Antibody variants against general secretion pathway protein G

The target is bacterial general secretion pathway protein G, whose residues carry no prefix: MAKGDIKAIAAALDMYKLDNFAYPSTQQGLEALVKKPTGNPQPKNWNKDGYLKKLPVDPWGNPYQYLAPGTKGPFDLYSLGADGKEGGSDNDADIGNWDN

The starting antibody Fv has heavy (H:) and light (L:) chains, each numbered sequentially: VH: QVQLVQSGAEVKKPGSSVKVSCKASGGDFSGHNMHWVRQAPGQGLEYLGYILPFLDETNYNEKFKGRVTITADKSTSTAYMELSSLRSEDTAVYYCARPDDNKYRPGLYYWGQGTMVTVSS VL: DVVMTQSPLSLPVTLGQPASISCRSSQSLVSSFGNTYLYWFQQRPGQSPRRLIYKLSNRDSGVPDRFSGSGSGTDFTLKISRVEAEDVGVYYCMQTIQLPWTFGQGTKLEIK

Backbone model:
């Protein structure tokens, strides 16, 4: 489920920040949760076992979208939904971490 | 509609500090990152940093780390940028700016009118 | 830091003619998810910047359709299909792929 994935990824991001004192940049992306990223900000204490075994894809096979800093918080994390396009008016378009 | 209104122009001596305010109306002040950007006369734009007022979290451009402090007062919907140890090259228009309400349109969309800070002996 | 390099820095254009502004980044602005975090701003004389384009090619509401953005991971173009007198100003590219956010040097568009 996209909501379950978003919660799991967000928890991993919070653990990453706890260890490394910053979230991954938009450039570093969610891959930083699986393998130690290069570039800025450099992780100061990256967990050798990672934060996720692998990145989930949303129910439609698309990667989850991530940017840091976010528009409404320290990061935005969301699914594009069934149509694979940003926006929309249905529940698929609203699947993101910004809704708590 | 979101509106950002900044404090008035300031003239400062080298070595002093300046604190520029940015009062937001409309929208959700505490839930959106507030960014600060400056522009020296006749020059381009330079990013200073941001605050997320909800979490009181900041991030500063390393170039200004140690001299810039960004704060927010949620009760008055006002963000502040303070720059210390002023030099003549800090003479610039200082802007606050924030993202659009639409979460799919990140980056800077709403801008304050700018605050001219002049540093001269 | 991601270095953003614009060309030309000065762009005199005849009214009604097209204009093209180039921006290059020192590293890719494409996220692993396919979004390109490149933006274009217009700053008219005496005004605050106005966003024209977000995420490479998306025009903001109220921006005339004569403005368009395009590009690849490191090479970007803002085009104005027919320059009008109101288009005078300085144009900036900006990236948000990584902090600090950085801007190009600006391109001053003038009517000759």
């Amino acid at each position: 489920m996209a909501k379950g994935d978003i919660k799991a990824i967000a928890a991993a991001l919070d653990m990453y920040k706890l260890d490394n004192f910053a979230y991954p940049s938009t450039q570093q992306g969610l891959e930083a949760l699986v393998k130690k990223p290069t570039g800025n900000p450099q992780p100061k204490n990256w967990n050798k076992d990672g934060y996720l075994k692998k990145l989930p894809v949303d129910p439609w096979g698309n990667p989850y979208q991530y940017l840091a800093p976010g528009t409404k918080g320290p990061f935005d994390l969301y699914s594009l939904g069934a149509d694979g396009k940003e926006g929309g008016s249905d529940n698929d378009a609203d699947i993101g971490n910004w809704d708590n | 509609q979101v509106q950002l209104v900044q404090s008035g122009a300031e003239v400062k001596k080298p070595g002093s500090s300046v604190k520029v305010s940015c009062k937001a109306s409309g929208g959700d002040f505490s839930g959106h990152n507030m960014h600060w950007v400056r522009q020296a006369p006749g020059q381009g734009l330079e990013y200073l940093g941001y605050i997320l007022p909800f979490l009181d979290e900041t991030n500063y451009n390393e170039k200004f780390k140690g001299r810039v402090t960004i704060t927010a007062d949620k009760s008055t919907s006002t963000a502040y940028m303070e720059l210390s140890s002023l030099r003549s090259e800090d003479t610039a228009v200082y802007y606050c700016a924030r993202p659009d309400d639409n979460k799919y349109r990140p980056g800077l969309y709403y801008w304050g009118q700018g605050t001219m800070v002049t540093v001269s002996s | 830091d991601v270095v953003m390099t614009q060309s030309p820095l000065s762009l005199p254009v005849t009214l009604g003619q097209p204009a093209s502004i180039s921006c290059r980044s020192s590293q890719s602005l494409v996220s692993s998810f396919g979004n390109t975090y490149l933006y274009w701003f217009q700053q008219r004389p005496g005004q605050s910047p106005r966003r024209l384009i977000y995420k490479l090619s998306n025009r903001d509401s109220g921006v005339p359709d004569r403005f368009s953005g395009s590009g690849s991971g490191t090479d970007f173009t803002l085009k104005i299909s027919r320059v009008e007198a109101e288009d005078v100003g300085v144009y900036y590219c900006m990236q948000t792929i990584q902090l600090p956010w950085t801007f190009g040097q600006g391109t001053k568009l003038e009517i000759k």

All structures and binding effects described here are predictions, and none has been measured.

1. Problem: L:I97 in CDR-L3 rests against target T26 and Q27 and forms backbone hydrogen bonds with both. What does L:I97Y do? Solution: It is predicted to weaken binding, so the starting sequence remains the working design. The candidate cannot be placed reliably on the target, leaving no contacts to explain the loss.

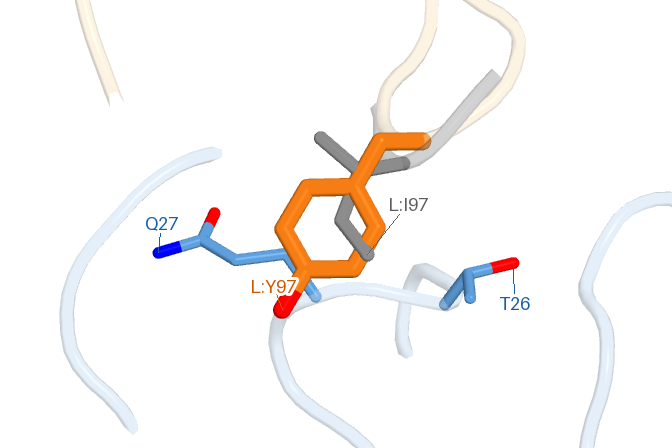
L:I97Y beside T26 and Q27, with the old side chain gray, the new one orange and target residues blue. Throughout, dashed lines are the polar contacts of just the one model drawn; the text follows the consensus of the predictions, so the two can differ.

2. Problem: Along the same loop, L:I97 meets T26 and Q27 while L:W101 lies against P69. How does L:I97M + L:W101I fare? Solution: Predicted binding weakens, and the pair is dropped. Again no dependable pose emerges. Removing the indole from P69 may cost packing, but neither mutation is isolated.

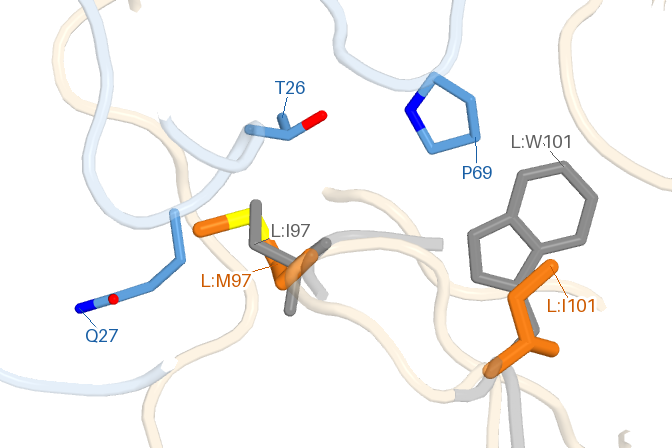
L:I97M + L:W101I with target T26, Q27 and P69.

3. Problem: H:Y50 in CDR-H2 also touches P69. What follows from H:Y50W? Solution: Predicted binding is about the same, and tyrosine stays. Tryptophan reaches both P69 and P74, and H:Y104 gains a hydrogen bond to D94, yet the added contacts bring no evident benefit.

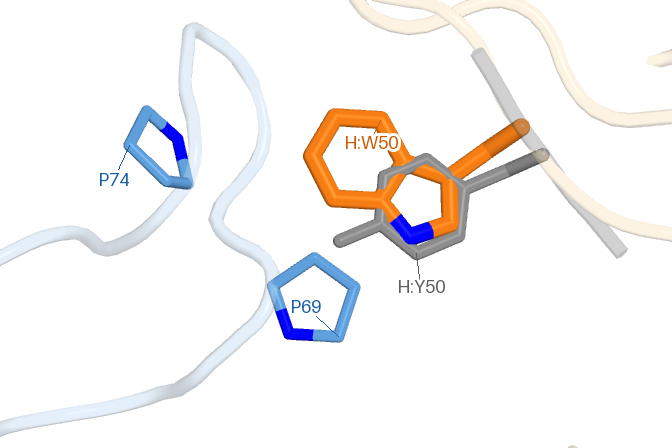
H:Y50W near target P69 and P74.

4. Problem: L:F33 in CDR-L1 covers P63, Q65 and Y66, while L:T96 in CDR-L3 only grazes T26. What about L:F33N + L:T96H? Solution: The pair leaves predicted binding essentially unchanged and is not kept. Asparagine touches and hydrogen-bonds to Q65, and histidine meets L67. These contacts may offset the lost aromatic packing.

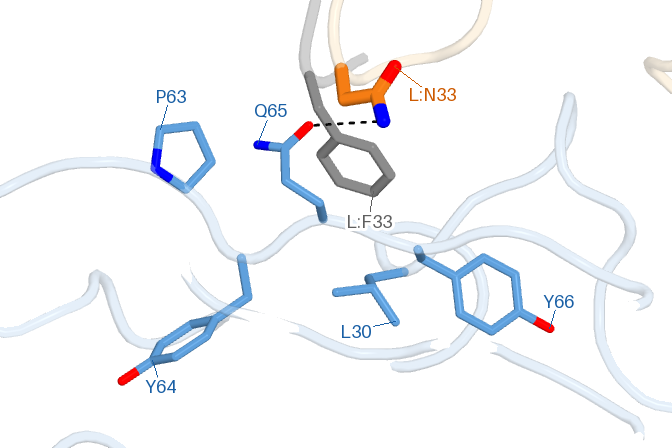
L:F33N among target P63, Q65 and Y66.

5. Problem: L:N35 in CDR-L1 hydrogen-bonds to Q65 and E86. What is the effect of L:N35R? Solution: Little change in binding is predicted, so asparagine remains. Arginine lies against E86 and forms a salt bridge with it but gives up the Q65 bond, plausibly an even trade.

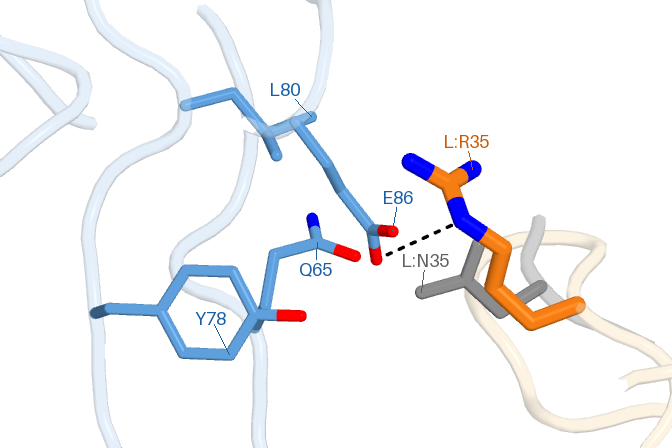
L:N35R with target Q65, Y78, L80 and E86.

6. Problem: H:L52 in CDR-H2 sits against G73. What happens with H:L52I? Solution: This mutation is predicted to strengthen binding greatly and enters the working design. Isoleucine contacts both G73 and P74, H:F54 settles onto G73, and H:Y104 touches and hydrogen-bonds to D94. Branching nearer the backbone may fit this glycine-proline loop more snugly. Candidate 3 reaches P74 and D94 without benefit, so those contacts alone are an unlikely explanation.

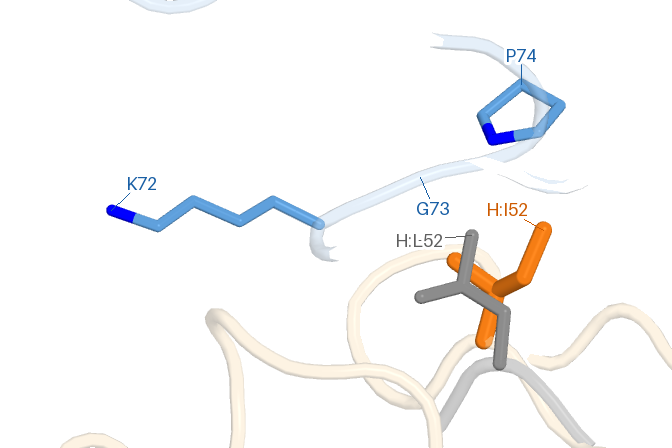
H:L52I beside target K72, G73 and P74.

7. Problem: H:N33 in CDR-H1 now hydrogen-bonds to the backbone of G70 and G73, pairs backbone to backbone with T71, and touches K72 and G73. What does H:N33R do? Solution: It is predicted to weaken binding sharply and is discarded. No reliable pose is available, so it is only a guess that arginine is too long to fit against the loop.

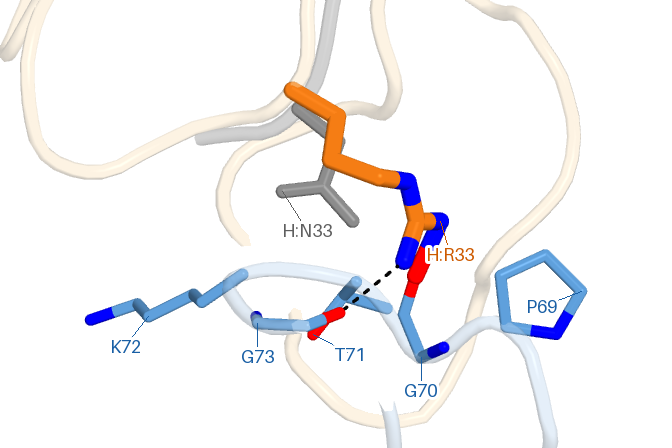
H:N33R at the target stretch from P69 to G73.

8. Problem: With H:N33 still bonded to G70, T71 and G73, how does H:N33Y compare? Solution: Weaker binding is predicted, and asparagine stays. Tyrosine spreads from P69 through P74 and bonds to the backbone of G73 and P74, while H:G31 gains a backbone bond to G73. However, the G70 and T71 bonds disappear, and H:F54 leaves G73. Broader contact apparently cannot replace the original bonding pattern.

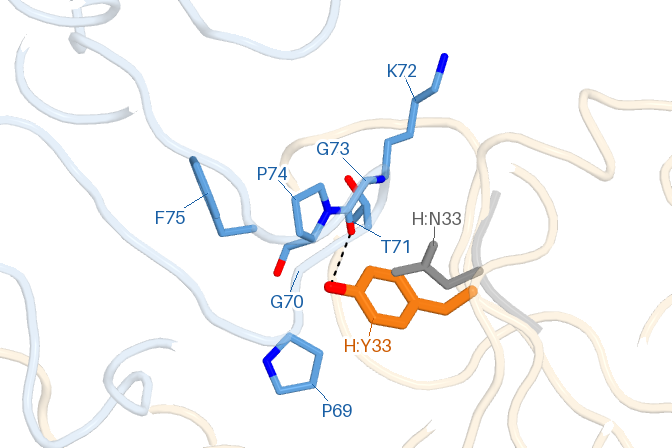
H:N33Y along target residues P69 to F75.

9. Problem: In the working design carrying H:I52, L:I97 touches T26 and Q27 and shares a backbone bond with Q27. What does L:I97Y do here? Solution: It is again predicted to weaken binding and is set aside. Tyrosine touches both residues but loses the backbone bond, perhaps because its bulk displaces the loop. L:F33 trades contact with Q65 for target L30, and new bonds from L:N35 to Q65 and L:Q98 to Q27 apparently do not compensate.

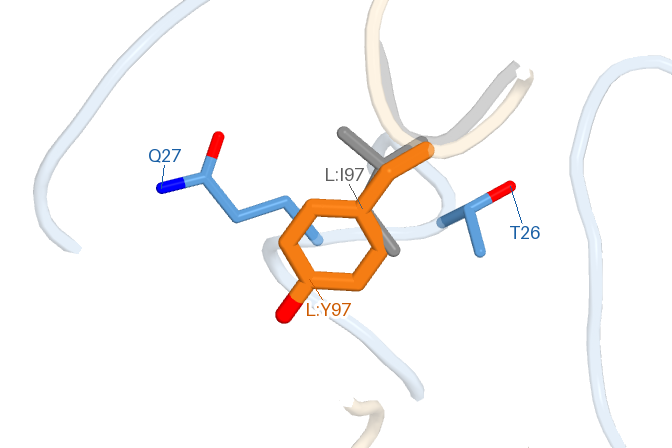
L:I97Y against target T26 and Q27.

10. Problem: H:F54 in CDR-H2 rests on G73, and H:K103 in CDR-H3 on W98. What comes of H:F54W + H:K103R? Solution: Together they are predicted to strengthen binding, and both join the working design. Tryptophan hydrogen-bonds to the K72 backbone, while arginine keeps the W98 contact but lies near the like charge of K72. The indole offers a donor that phenylalanine lacks, which may help, although neither mutation is tested alone.

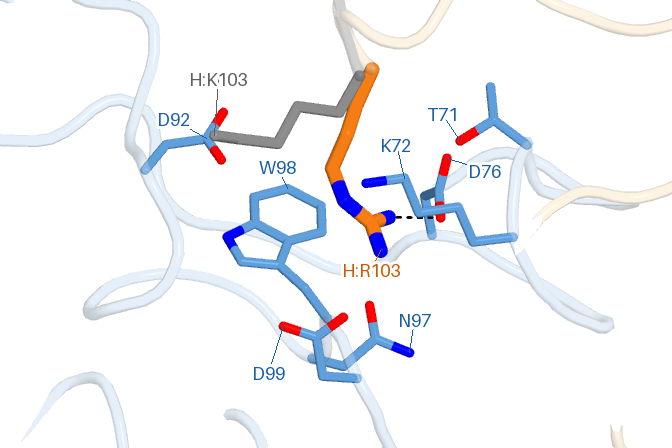
H:K103R with nearby target residues, including K72 and W98.

11. Problem: H:N33 bonds to G70, T71 and G73, and H:R103 touches W98 close to K72. What results from H:N33T + H:R103W? Solution: Predicted binding weakens, so neither is retained. Threonine bonds to G70 and T71 but merely touches G73. Tryptophan contacts Y78, D94 and W98, and H:H32 swaps packing for a hydrogen bond at K72. The missing G73 bond is a possible cause, though the two effects cannot be separated.

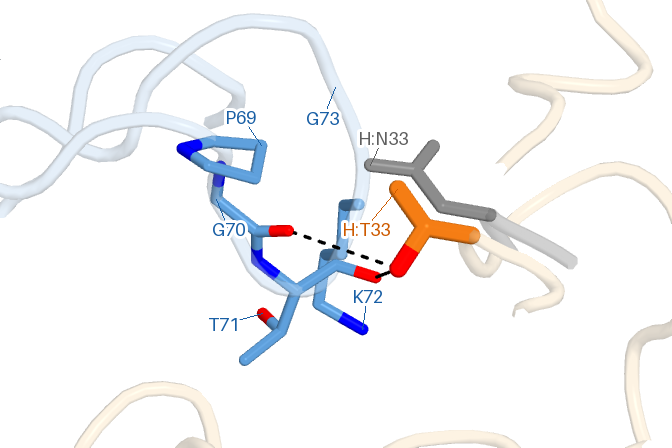
H:N33T facing target G70, T71, K72 and G73.

12. Problem: L:Y37 in CDR-L1 leans on T26. Does L:Y37F matter? Solution: Binding is predicted to hold steady, and the working design keeps tyrosine. Phenylalanine touches T26 and L67, and L:N35 gains a bond to Q65. The ring seems to do the work here, with the hydroxyl dispensable.

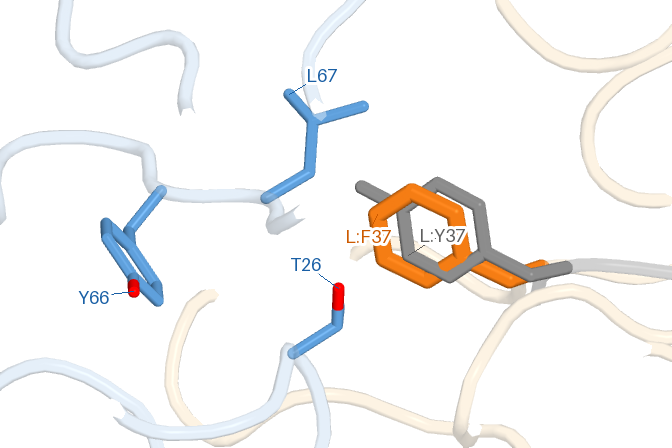
L:Y37F near target T26, Y66 and L67.

13. Problem: H:R103 lies on W98 with its positive charge near K72. How does H:R103I fare? Solution: No appreciable shift in binding is predicted, so arginine stays. Isoleucine preserves the W98 contact without the charge, and L:N35 bonds to Q65. Nonpolar contact with W98 may be all this position needs to supply.

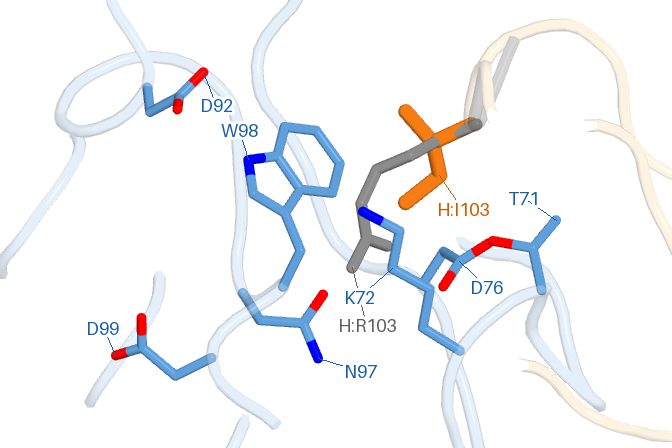
H:R103I amid target residues including K72 and W98.

14. Problem: H:E57 in CDR-H2 forms a salt bridge with K17. What does H:E57D change? Solution: Predicted binding stays about level, and glutamate is retained. The shorter aspartate scarcely reaches K17, suggesting that this bridge contributes little.

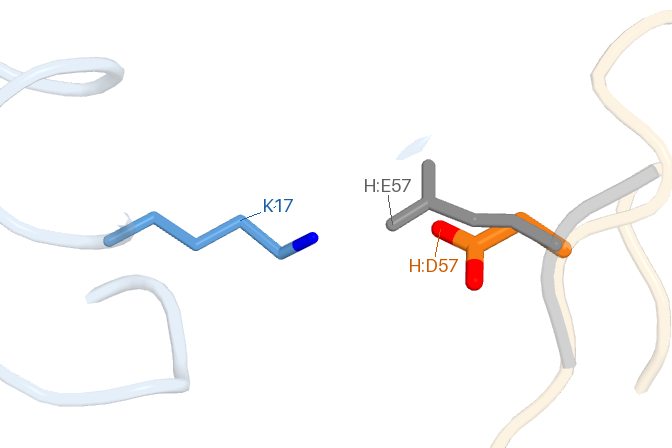
H:E57D opposite target K17.

15. Problem: H:N33 nestles against T71, K72 and G73 and bonds to G70, T71 and G73. What about the similarly shaped H:N33D? Solution: It is predicted to weaken binding and is not adopted. Aspartate keeps the T71 and G73 bonds but loses the G70 bond and some packing, while H:W54 gains contact with G73 and H:R103 with K72. A carboxylate cannot donate a hydrogen bond as an amide does, which probably matters against exposed backbone.

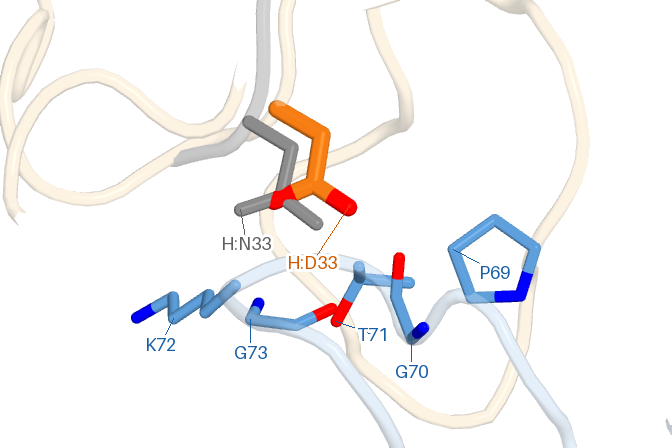
H:N33D beside the target loop from P69 to G73.

16. Problem: Starting from the same H:N33 bonds to G70, T71 and G73, what does the longer amide of H:N33Q do? Solution: The prediction is weaker binding, leaving asparagine in place. Glutamine bonds to G70 and G73 and touches K72, but the T71 backbone pairing is lost, as is the bond from H:W54 to K72. H:R103 gains contact with T71. The extra methylene may push the two backbones apart.

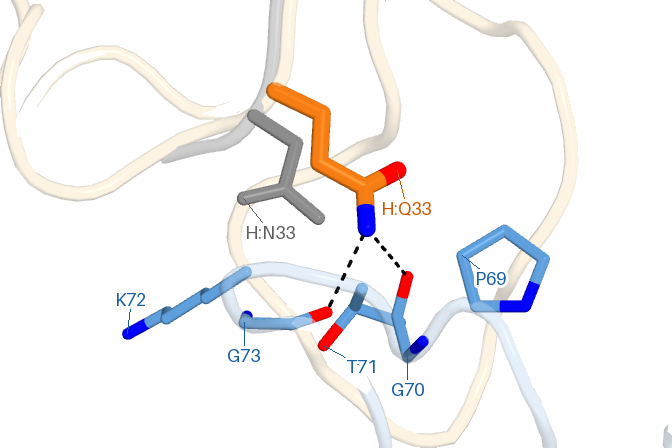
H:N33Q with target G70, T71, K72 and G73.

17. Problem: L:F33 currently lies over Q65 and Y66. What is the effect of L:F33V? Solution: Binding is predicted to strengthen, and the mutation is carried forward. Valine contacts P63 and Q65, and L:N35 gains a bond to Q65. That bond also appears in candidates that bring no gain, so a closer fit of the compact nonpolar side chain is the likelier reason.

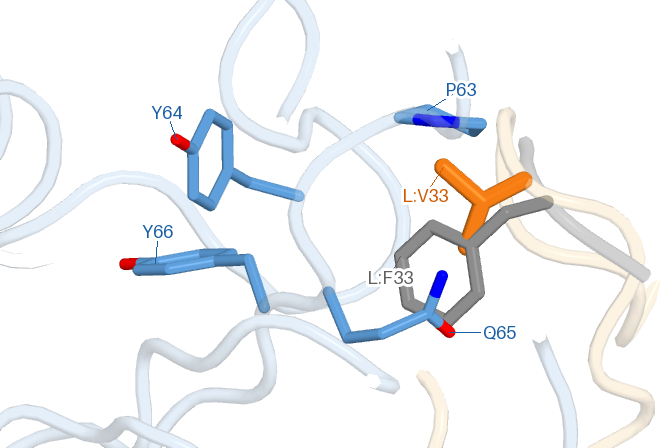
L:F33V against target P63, Y64, Q65 and Y66.

The best design overall is: VH: QVQLVQSGAEVKKPGSSVKVSCKASGGDFSGHNMHWVRQAPGQGLEYLGYIIPWLDETNYNEKFKGRVTITADKSTSTAYMELSSLRSEDTAVYYCARPDDNRYRPGLYYWGQGTMVTVSS VL: DVVMTQSPLSLPVTLGQPASISCRSSQSLVSSVGNTYLYWFQQRPGQSPRRLIYKLSNRDSGVPDRFSGSGSGTDFTLKISRVEAEDVGVYYCMQTIQLPWTFGQGTKLEIK

It carries H:L52I + H:F54W + H:K103R + L:F33V, has a confidently modelled interface, and is predicted to bind far more strongly than the start.

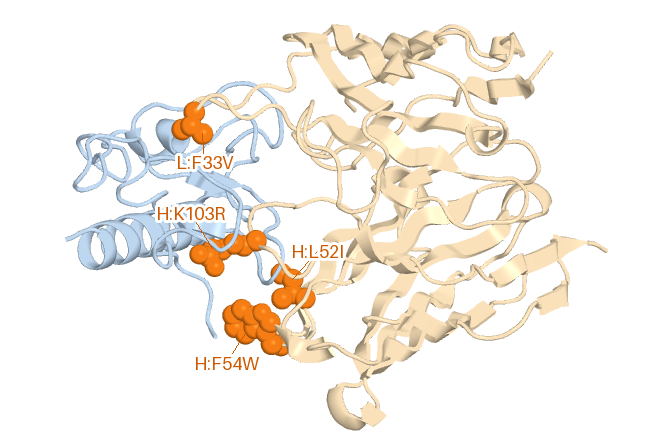
The whole final complex, with the target pale blue, the binder pale orange and side chains that differ from the start as orange spheres.

The predictions favor a close fit to the target loop from P69 to P74. Asparagine at H:33 bonds to the backbone of G70, T71 and G73, a pattern no tested replacement is seen to reproduce, and branched isoleucine at H:52 covers G73 and P74. H:W54 and H:R103 are favored as a pair, although isoleucine serves about as well at H:103. H:Y104, which is never varied, spans Y78, E86, G87 and D94.

On the light chain, the predictions favor compact valine at L:33 against P63 and Q65, and isoleucine at L:97 against T26 and Q27. Either tested aromatic ring suits L:37, as is also true at H:50. They argue against replacing H:N33, placing tyrosine at L:97, or combining L:I97M + L:W101I. Adding a salt bridge at E86 or losing one at K17 makes little predicted difference, so side-chain shape and backbone hydrogen bonds appear to deserve attention first.